Reviewing side-chain swaps in a nanobody against MoaD

The target is the bacterial molybdenum cofactor biosynthesis protein MoaD.

Target sequence: MPTFRIPTPLRPYSGGNSQVQVSGDTVGDALDDLTGRYPELRQHLYDGHQLRNFVNIYLNQEDIRYGEGVATTVEEDDTLMIVPSIAGG

Starting nanobody, numbered sequentially along the chain: EVQLVESGGGLVQPGGSLRLSCAASGFTFSDYYMSWVRQAPGKGLEWIGEIFDGGFLAYNPSLKSLVTISRDNSKNTLYLQMNSLRAEDTATYYCTARDQYLFGPESSKAYWGQGTTVTVSS

Backbone model:
């Protein structure tokens, strides 16, 4: 099962957990699983149906923007890291 | 008061190696994400990588094979090891620090050092 690392300020919204195991074949599926189980996280990560522009997801040390974004394939035992962006532009 | 002071820059021959340091003060070092960013002359900023809480790392994929980021919390110091240096690695190298407890539009706000200049030339 892939695992999300939850940033420190958001851990109250994931039941106090720093890591959450999720299911899904893509980053988008994994985010849907995460935010389905922890609805309060969704409002911090999304603006409507889109990830907020200050939210970055890293898959195994690499920003998913260098790949296929939320369509990027996730393997079993992958680590997904939610972090705020350093620079928007 | 937060201070970040980079050091270790200088002139190095192509193919050489260099380790940069960033001495940090004025904040609890372990509470901050630390990163390296560089700017070649006449170019924009290029993110190198970042070290997060728990020692987790993220790298620019185009630089990942050439650099290693580490931190020593006992010395409040961030390091950048660079290997197989090329003329195109000539740049000013900055370290940055951002509070891991911020999440939102303002979380992109970071403290920056003054930079240390690396020149790769024969």
């Amino acid at each position: 099962m892939p695992t999300f690392r939850i940033p420190t300020p958001l851990r109250p919204y994931s039941g106090g957990n720093s890591q959450v195991q999720v299911s899904g074949d893509t980053v988008g599926d994994a985010l849907d699983d995460l935010t389905g189980r922890y609805p309060e996280l969704r409002q911090h990560l999304y603006d409507g149906h889109q990830l907020r522009n200050f939210v970055n997801i890293y898959l195994n040390q690499e920003d998913i923007r260098y790949g296929e974004g939320v369509a990027t394939t996730v393997e079993e035992d992958d680590t997904l890291m939610i972090v705020p962006s350093i620079a928007g532009g | 008061e937060v201070q970040l002071v980079e050091s270790g820059g200088g002139l190095v021959q192509p193919g050489g190696s260099l380790r940069l340091s960033c001495a940090a003060s004025g904040f609890t070092f372990s509470d901050y994400y630390m990163s390296w960013v560089r700017q070649a002359p006449g170019k924009g900023l290029e993110w190198i990588g970042e070290i997060f809480d728990g020692g987790f790392l993220a790298y620019n994929p185009s630089l990942k094979s050439l650099v290693t980021i580490s931190r020593d919390n006992s010395k409040n110091t961030l390091y950048l090891q660079m290997n197989s240096l090329r003329a195109e690695d000539t740049a000013t190298y900055y370290c940055t620090a951002r509070d891991q407890y911020l999440f939102g539009p303002e979380s992109s706000k970071a403290y920056w050092g003054q930079g240390t200049t690396v020149t790769v030339s024969s």

Every structure and every verdict on binding here comes from computation, not from measurement.

The first trial puts valine in place of the nanobody's Phe103, in CDR3, and the variant is predicted to bind far more weakly than the starting design. The phenylalanine ring lies in a hydrophobic pocket lined by MoaD's Pro7, Pro9, Leu10, Leu45, Phe54, Val55, Ile82, Val83 and Pro84. With valine, no reliable complex emerges, probably because so short a side chain leaves much of the pocket empty. The starting design remains the incumbent.

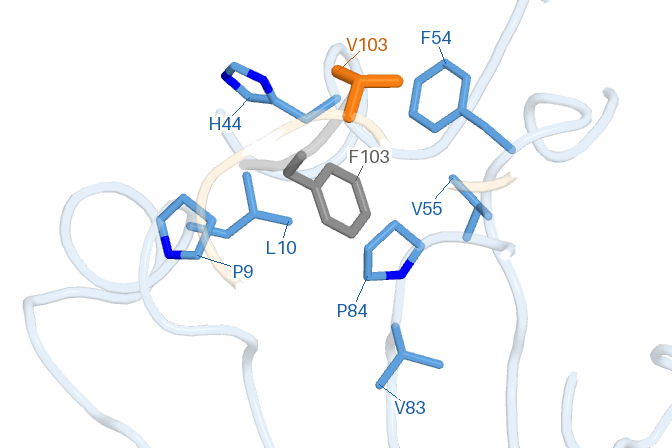
Valine (orange) in place of Phe103 (gray), overlaid on the earlier pose, with MoaD residues including Pro9, Leu10, Phe54 and Val83 in blue. Throughout, dashed lines are the polar contacts of just the one model drawn; the discussion ignores those that don't recur across predictions.

Trial 2 tries serine in place of Arg98 in CDR3, and the predicted effect is strongly negative. The arginine hydrogen-bonds to the backbone of MoaD's Pro84 and Ser85 while resting against Pro84 and Ile86. The variant cannot be placed with confidence. Serine can form hydrogen bonds too, but presumably lacks the reach.

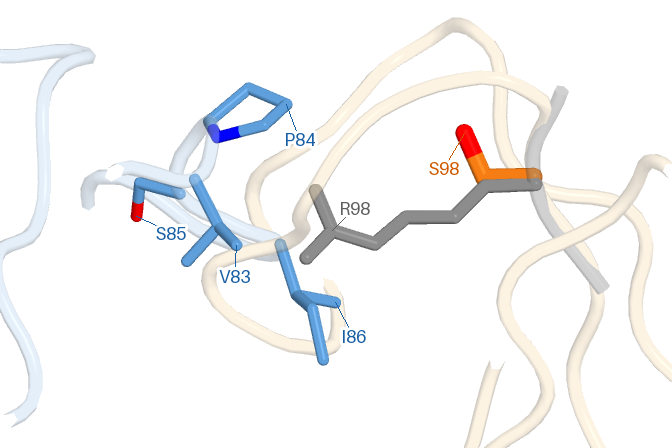
Serine in place of Arg98, overlaid on the earlier pose beside MoaD's Val83 to Ile86.

With aspartate in place of Phe103, trial 3 is predicted to bind much more weakly, and its position on the target is uncertain. The swap removes the ring and offers a charge to a nonpolar pocket, where there is probably little to repay the cost of stripping water from a carboxylate.

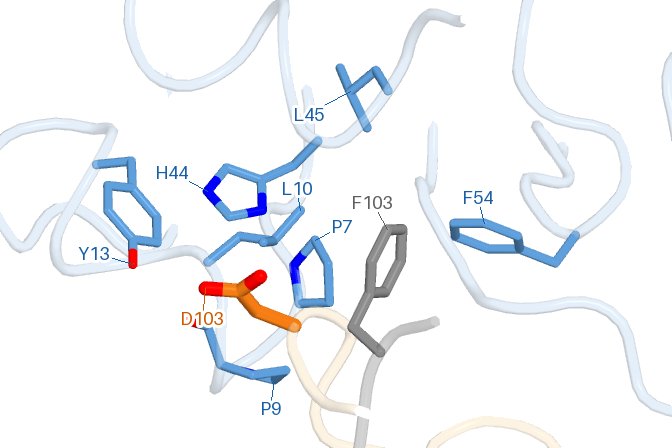
Aspartate in place of Phe103, overlaid on the earlier pose near MoaD's Pro7, Pro9, Leu10 and Phe54.

Trial 4 puts tyrosine in place of Pro105 in CDR3, with a large negative predicted effect. The proline sits against MoaD's Phe54. Although tyrosine could in principle stack on that ring, the variant finds no dependable fit. The loop may need proline's compactness or its restraint on the backbone.

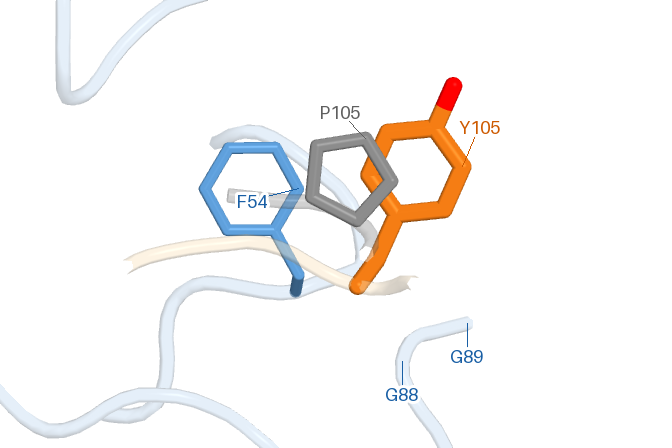
Tyrosine in place of Pro105, with MoaD's Phe54, Gly88 and Gly89.

In trial 5, isoleucine in place of Phe52 in CDR2 leaves predicted binding about the same. Phenylalanine touches MoaD's Met81 and Val83, whereas isoleucine keeps only Met81. Elsewhere, the nanobody's Tyr33 picks up the target's Val83 and Pro84, and its Trp47 reaches the target's Asp63. Against that, binder Asp53 loses a backbone hydrogen bond to MoaD's Arg5, and binder Arg98 loses its packing against MoaD's Pro84 and its bond to Ser85. Gains and losses appear to cancel, and the swap is not kept.

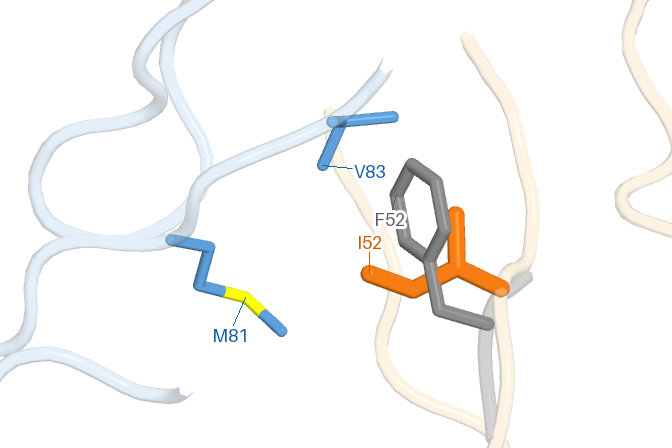
Isoleucine in place of Phe52, beside MoaD's Met81 and Val83.

Trial 6, asparagine in place of Ser107 in CDR3, is predicted to bind more weakly. The small serine fits against MoaD's Pro84. A bulkier amide may crowd that spot, though the modelled complex is too uncertain to show it.

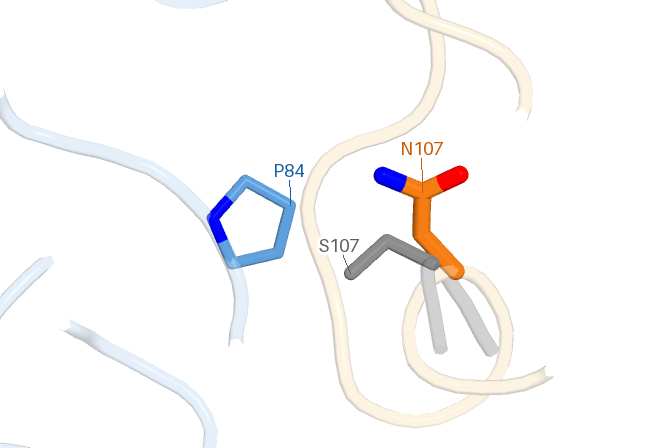
Asparagine in place of Ser107, next to MoaD's Pro84.

Trial 7 combines glutamine in place of Phe56 in CDR2 with tryptophan in place of Gln100 in CDR3. The predicted effect is sharply negative, with no trustworthy arrangement of the partners. In the incumbent, Phe56 covers MoaD's Arg5 and Met81, and Gln100 hydrogen-bonds to the target's Thr8. Either the lost aromatic surface or the new bulk at a polar contact could be responsible.

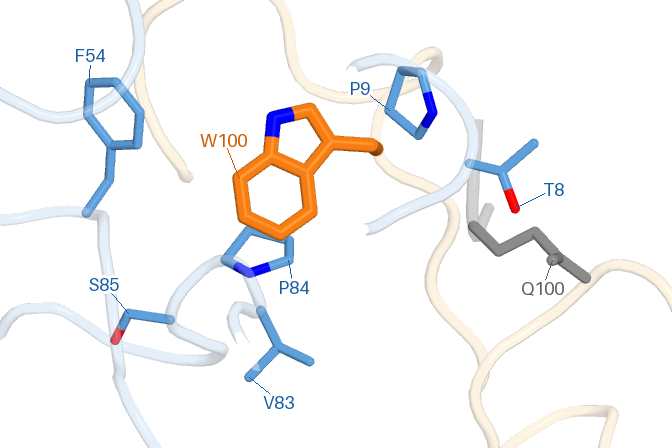
Tryptophan in place of Gln100, overlaid on the earlier pose near MoaD's Thr8, Pro9 and Pro84.

Trial 8 puts phenylalanine in place of Ser108 and proline in place of Lys109, both in CDR3, and is predicted to bind more tightly. The serine only grazes MoaD's Ser85, Ile86 and Ala87, and the lysine makes no lasting contact. Afterwards, the proline rests on the target's Ile86, while the phenylalanine has no consistent partner. The nanobody's Leu57 and Lys64 also gain contact with MoaD's Gln61, although its Arg98 gives up the bond to MoaD's Ser85. Proline may help by adding nonpolar contact and stiffening the loop, but neither swap is tested alone. Both pass into the new incumbent.

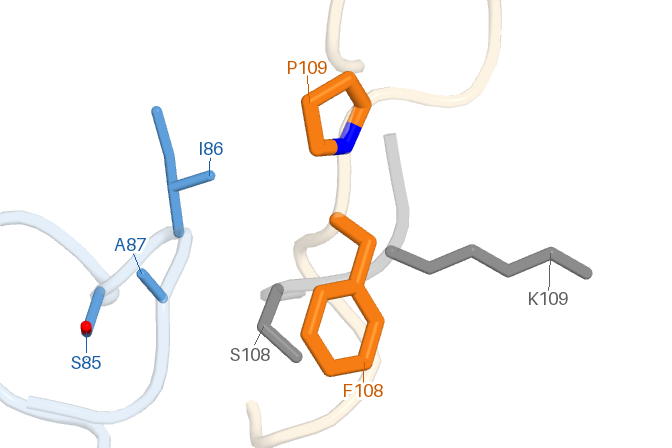
Phenylalanine and proline in place of Ser108 and Lys109, with MoaD's Ser85, Ile86 and Ala87.

For trial 9, glutamate in place of Leu57 in CDR2 and histidine in place of Gln100, the predicted effect is negative. Leucine's packing against MoaD's Gln61 dwindles to a glancing touch, and histidine merely brushes the target's Thr8 and Pro9, without glutamine's hydrogen bond. Binder Asp53 now bonds to Thr8 but loses its salt bridge to MoaD's Arg5, while binder Phe56 gains the target's Tyr58. The new contacts apparently fail to cover the losses, and the incumbent stands.

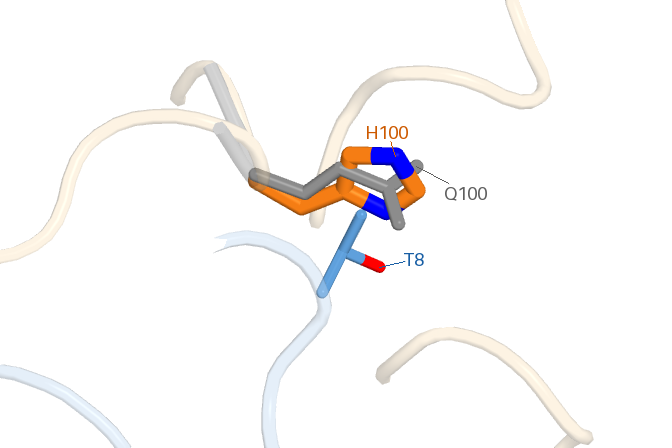
Histidine in place of Gln100, near MoaD's Thr8.

Trial 10 pairs methionine in place of Leu57 with isoleucine in place of Arg98, and is predicted to bind far more weakly. No convincing complex forms. Isoleucine's side chain cannot reproduce arginine's hydrogen bond to the backbone of MoaD's Pro84, a likely cause, though disturbing leucine's contact with the target's Gln61 may contribute.

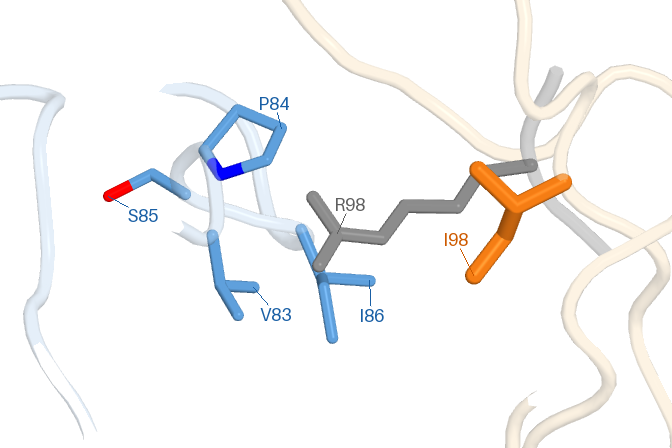
Isoleucine in place of Arg98, alongside MoaD's Val83 to Ile86.

In trial 11, CDR2 receives leucine in place of Glu50 and serine in place of Phe52. The predicted effect is strongly negative, leaving the binding geometry unresolved. The glutamate only skims MoaD's Ile86, whereas the phenylalanine covers its Met81 and Val83. Serine lacks the nonpolar bulk that isoleucine retains, which could explain the drop, but the leucine cannot be ruled out.

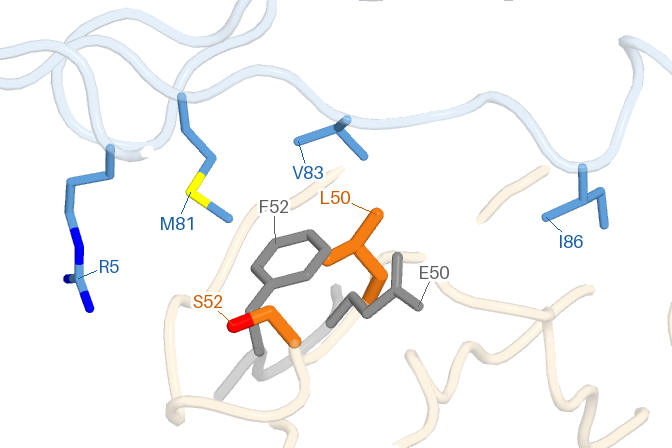
Serine in place of Phe52 and leucine in place of Glu50, with MoaD's Arg5, Met81, Val83 and Ile86.

Tryptophan in place of Ala58 in CDR2, trial 12, is predicted to bind much more weakly. The alanine's methyl group meets MoaD's Tyr58, and the variant has no well-defined placement. The surfaces probably approach too closely here to admit an indole ring.

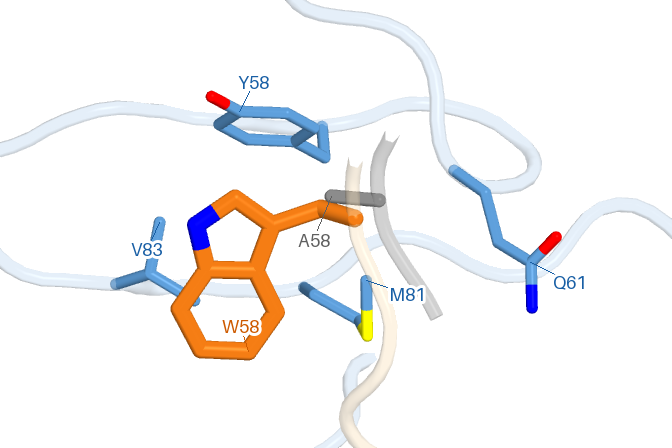
Tryptophan in place of Ala58, with MoaD's Tyr58, Gln61, Met81 and Val83.

Trial 13 tests phenylalanine in place of Arg98, and the predicted effect is large and negative, with no reliable docking. A ring might supply nonpolar contact with MoaD's Pro84 and Ile86, but it cannot donate arginine's hydrogen bond to the backbone. Bulk alone seems insufficient.

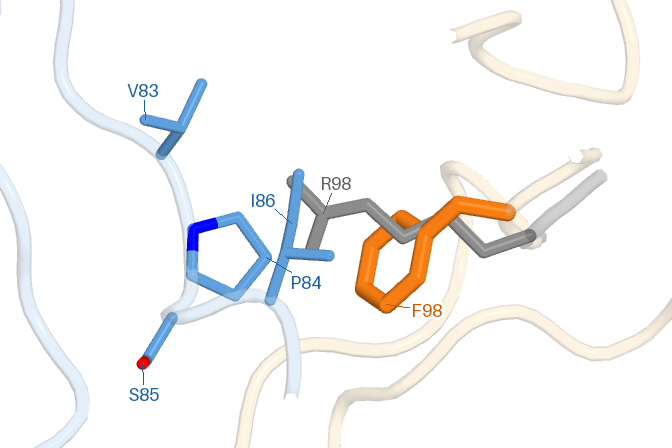
Phenylalanine in place of Arg98, beside MoaD's Val83 to Ile86.

Trial 14 combines asparagine in place of Asp53 in CDR2 with phenylalanine in place of Arg98, and is predicted to bind far more weakly. The variant settles into no credible pose. A neutral amide cannot keep aspartate's salt bridges to MoaD's Arg5 and Arg11, but the phenylalanine is so damaging alone that this says little about position 53.

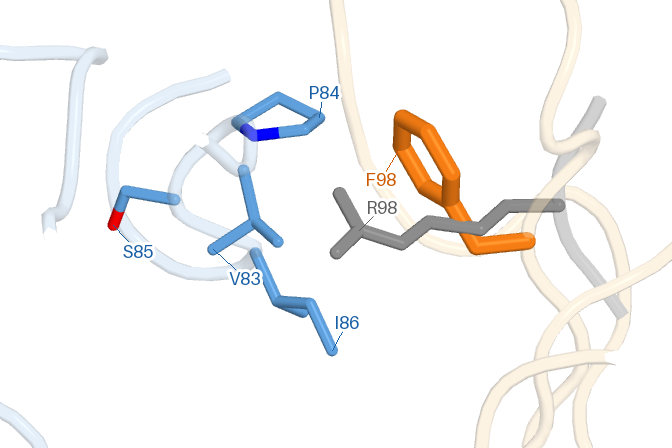
Phenylalanine in place of Arg98 in the double swap, with MoaD's Val83 to Ile86.

Trial 15 puts tyrosine in place of Leu102 in CDR3, and is predicted to bind far more tightly. Both side chains only graze MoaD's Pro9 and Pro84, so direct contacts do not explain the gain. The differences lie elsewhere in the loop: Arg98 recovers its hydrogen bond to the backbone of MoaD's Ser85, Ser107 forms a backbone-to-backbone hydrogen bond with MoaD's Ala87, and Phe108 settles against that same alanine. Tyrosine may favor a loop shape that lies closer along the target's C-terminal tail. This variant becomes the incumbent.

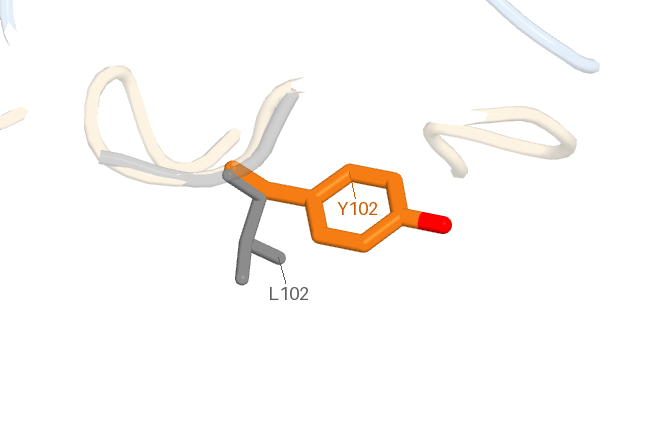
Tyrosine in place of Leu102, with no MoaD residue close enough to be drawn.

With leucine in place of Phe103, trial 16 has a strongly negative predicted effect and yields no dependable complex. Leucine is hydrophobic and larger than valine, yet it too fails to stand in for the ring among MoaD's Pro9, Phe54, Val83 and their neighbors. The pocket seems to need phenylalanine's size and flat shape as well as its greasiness.

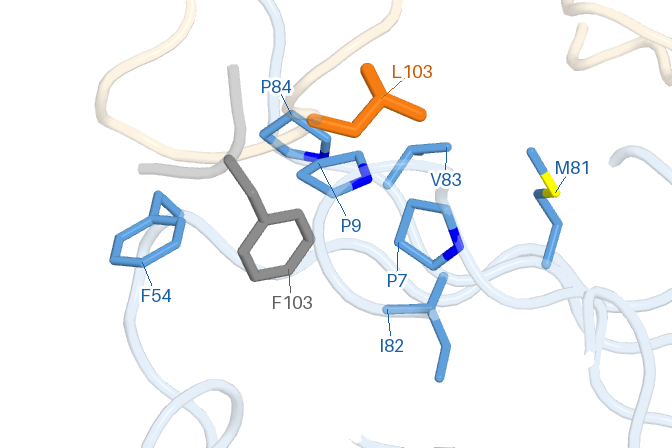
Leucine in place of Phe103, overlaid on the earlier pose near MoaD's Pro7, Pro9, Phe54 and Val83.

In trial 17, tyrosine in place of Phe108 leaves predicted binding essentially unchanged. Either ring lies against MoaD's Ala87 and Gly88, suggesting that the added hydroxyl neither helps nor obstructs. The incumbent keeps phenylalanine.

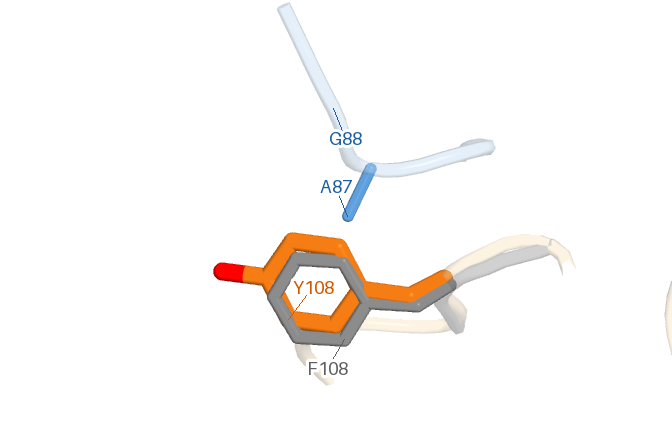
Tyrosine in place of Phe108, with MoaD's Ala87 and Gly88.

Trial 18, aspartate in place of Ser107, is predicted to bind much more weakly. Serine touches MoaD's Pro84 and pairs its backbone with that of the target's Ala87. Aspartate retains only a faint contact with Ala87, and the neighboring Phe108 comes away from MoaD's Ala87 and Gly88. Together with the asparagine result, this suggests that a larger side chain pushes the loop off the tail, with charge perhaps adding to the cost.

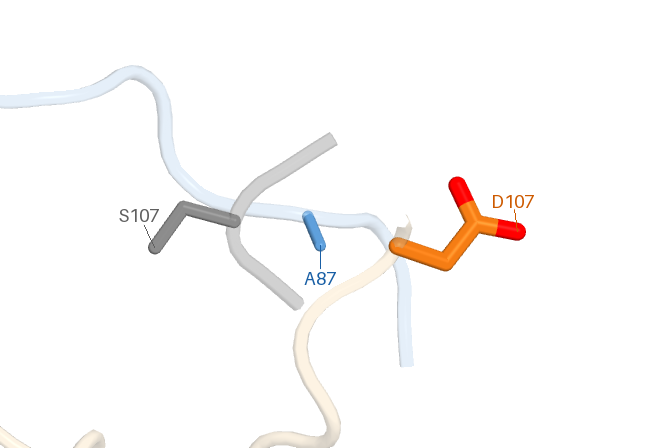
Aspartate in place of Ser107 near MoaD's Ala87, with the old binder overlaid on the new pose.

Trial 19 puts arginine in place of Phe52, and the predicted effect is heavily negative. The variant cannot be positioned reliably. MoaD's Met81 and Val83 form a nonpolar patch that accepts phenylalanine or isoleucine, but probably offers nothing to stabilize a buried charge.

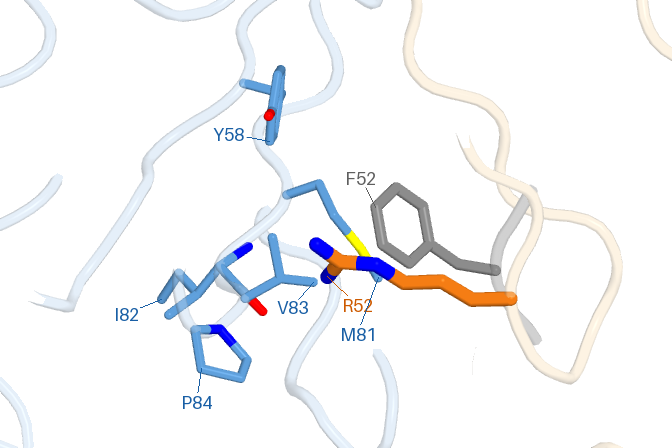
Arginine in place of Phe52, overlaid on the earlier pose near MoaD's Tyr58, Met81 and Val83.

The best design overall is the incumbent from trial 15, carrying tyrosine in place of Leu102, phenylalanine in place of Ser108 and proline in place of Lys109. It is predicted to bind far more tightly than the start, with moderate confidence in the modelled interface.

Final sequence: EVQLVESGGGLVQPGGSLRLSCAASGFTFSDYYMSWVRQAPGKGLEWIGEIFDGGFLAYNPSLKSLVTISRDNSKNTLYLQMNSLRAEDTATYYCTARDQYYFGPESFPAYWGQGTTVTVSS

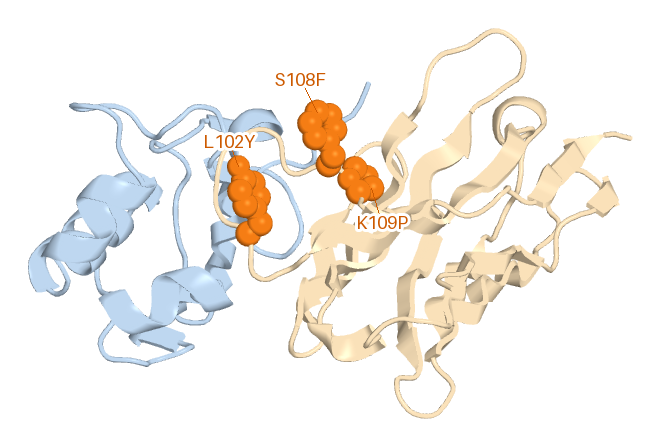
The whole final complex, with MoaD pale blue, the nanobody pale orange and the side chains that differ from the start as orange spheres.

Against MoaD, the predictions favor a CDR3 anchored by Phe103 in the hydrophobic pocket and by Arg98, a long hydrogen-bond donor, on the backbone of the target's Pro84 and Ser85. They favor compact residues at binder positions 105 and 107, namely proline and serine. Along the target's tail, an aromatic ring at binder position 108 and proline at 109 are supported as a pair, and Tyr102 appears to help indirectly.

In CDR2, the predictions favor a sizeable hydrophobic side chain at 52 and a small one at 58. The binder's Asp53 bridges to MoaD's Arg11, its Phe56 covers MoaD's Arg5, Thr79 and Met81, its Leu57 meets MoaD's Gln61, and its Gln100 in CDR3 bonds to MoaD's Thr8. These look worth keeping, although each is changed only alongside another swap. The binder's Trp47, Tyr59, Pro61 and Lys64 also contact the target but remain untested. What the predictions discourage is shrinking the pocket's ring, replacing Arg98, setting charges against the nonpolar patches, and adding bulk where alanine, proline or serine already meets the target.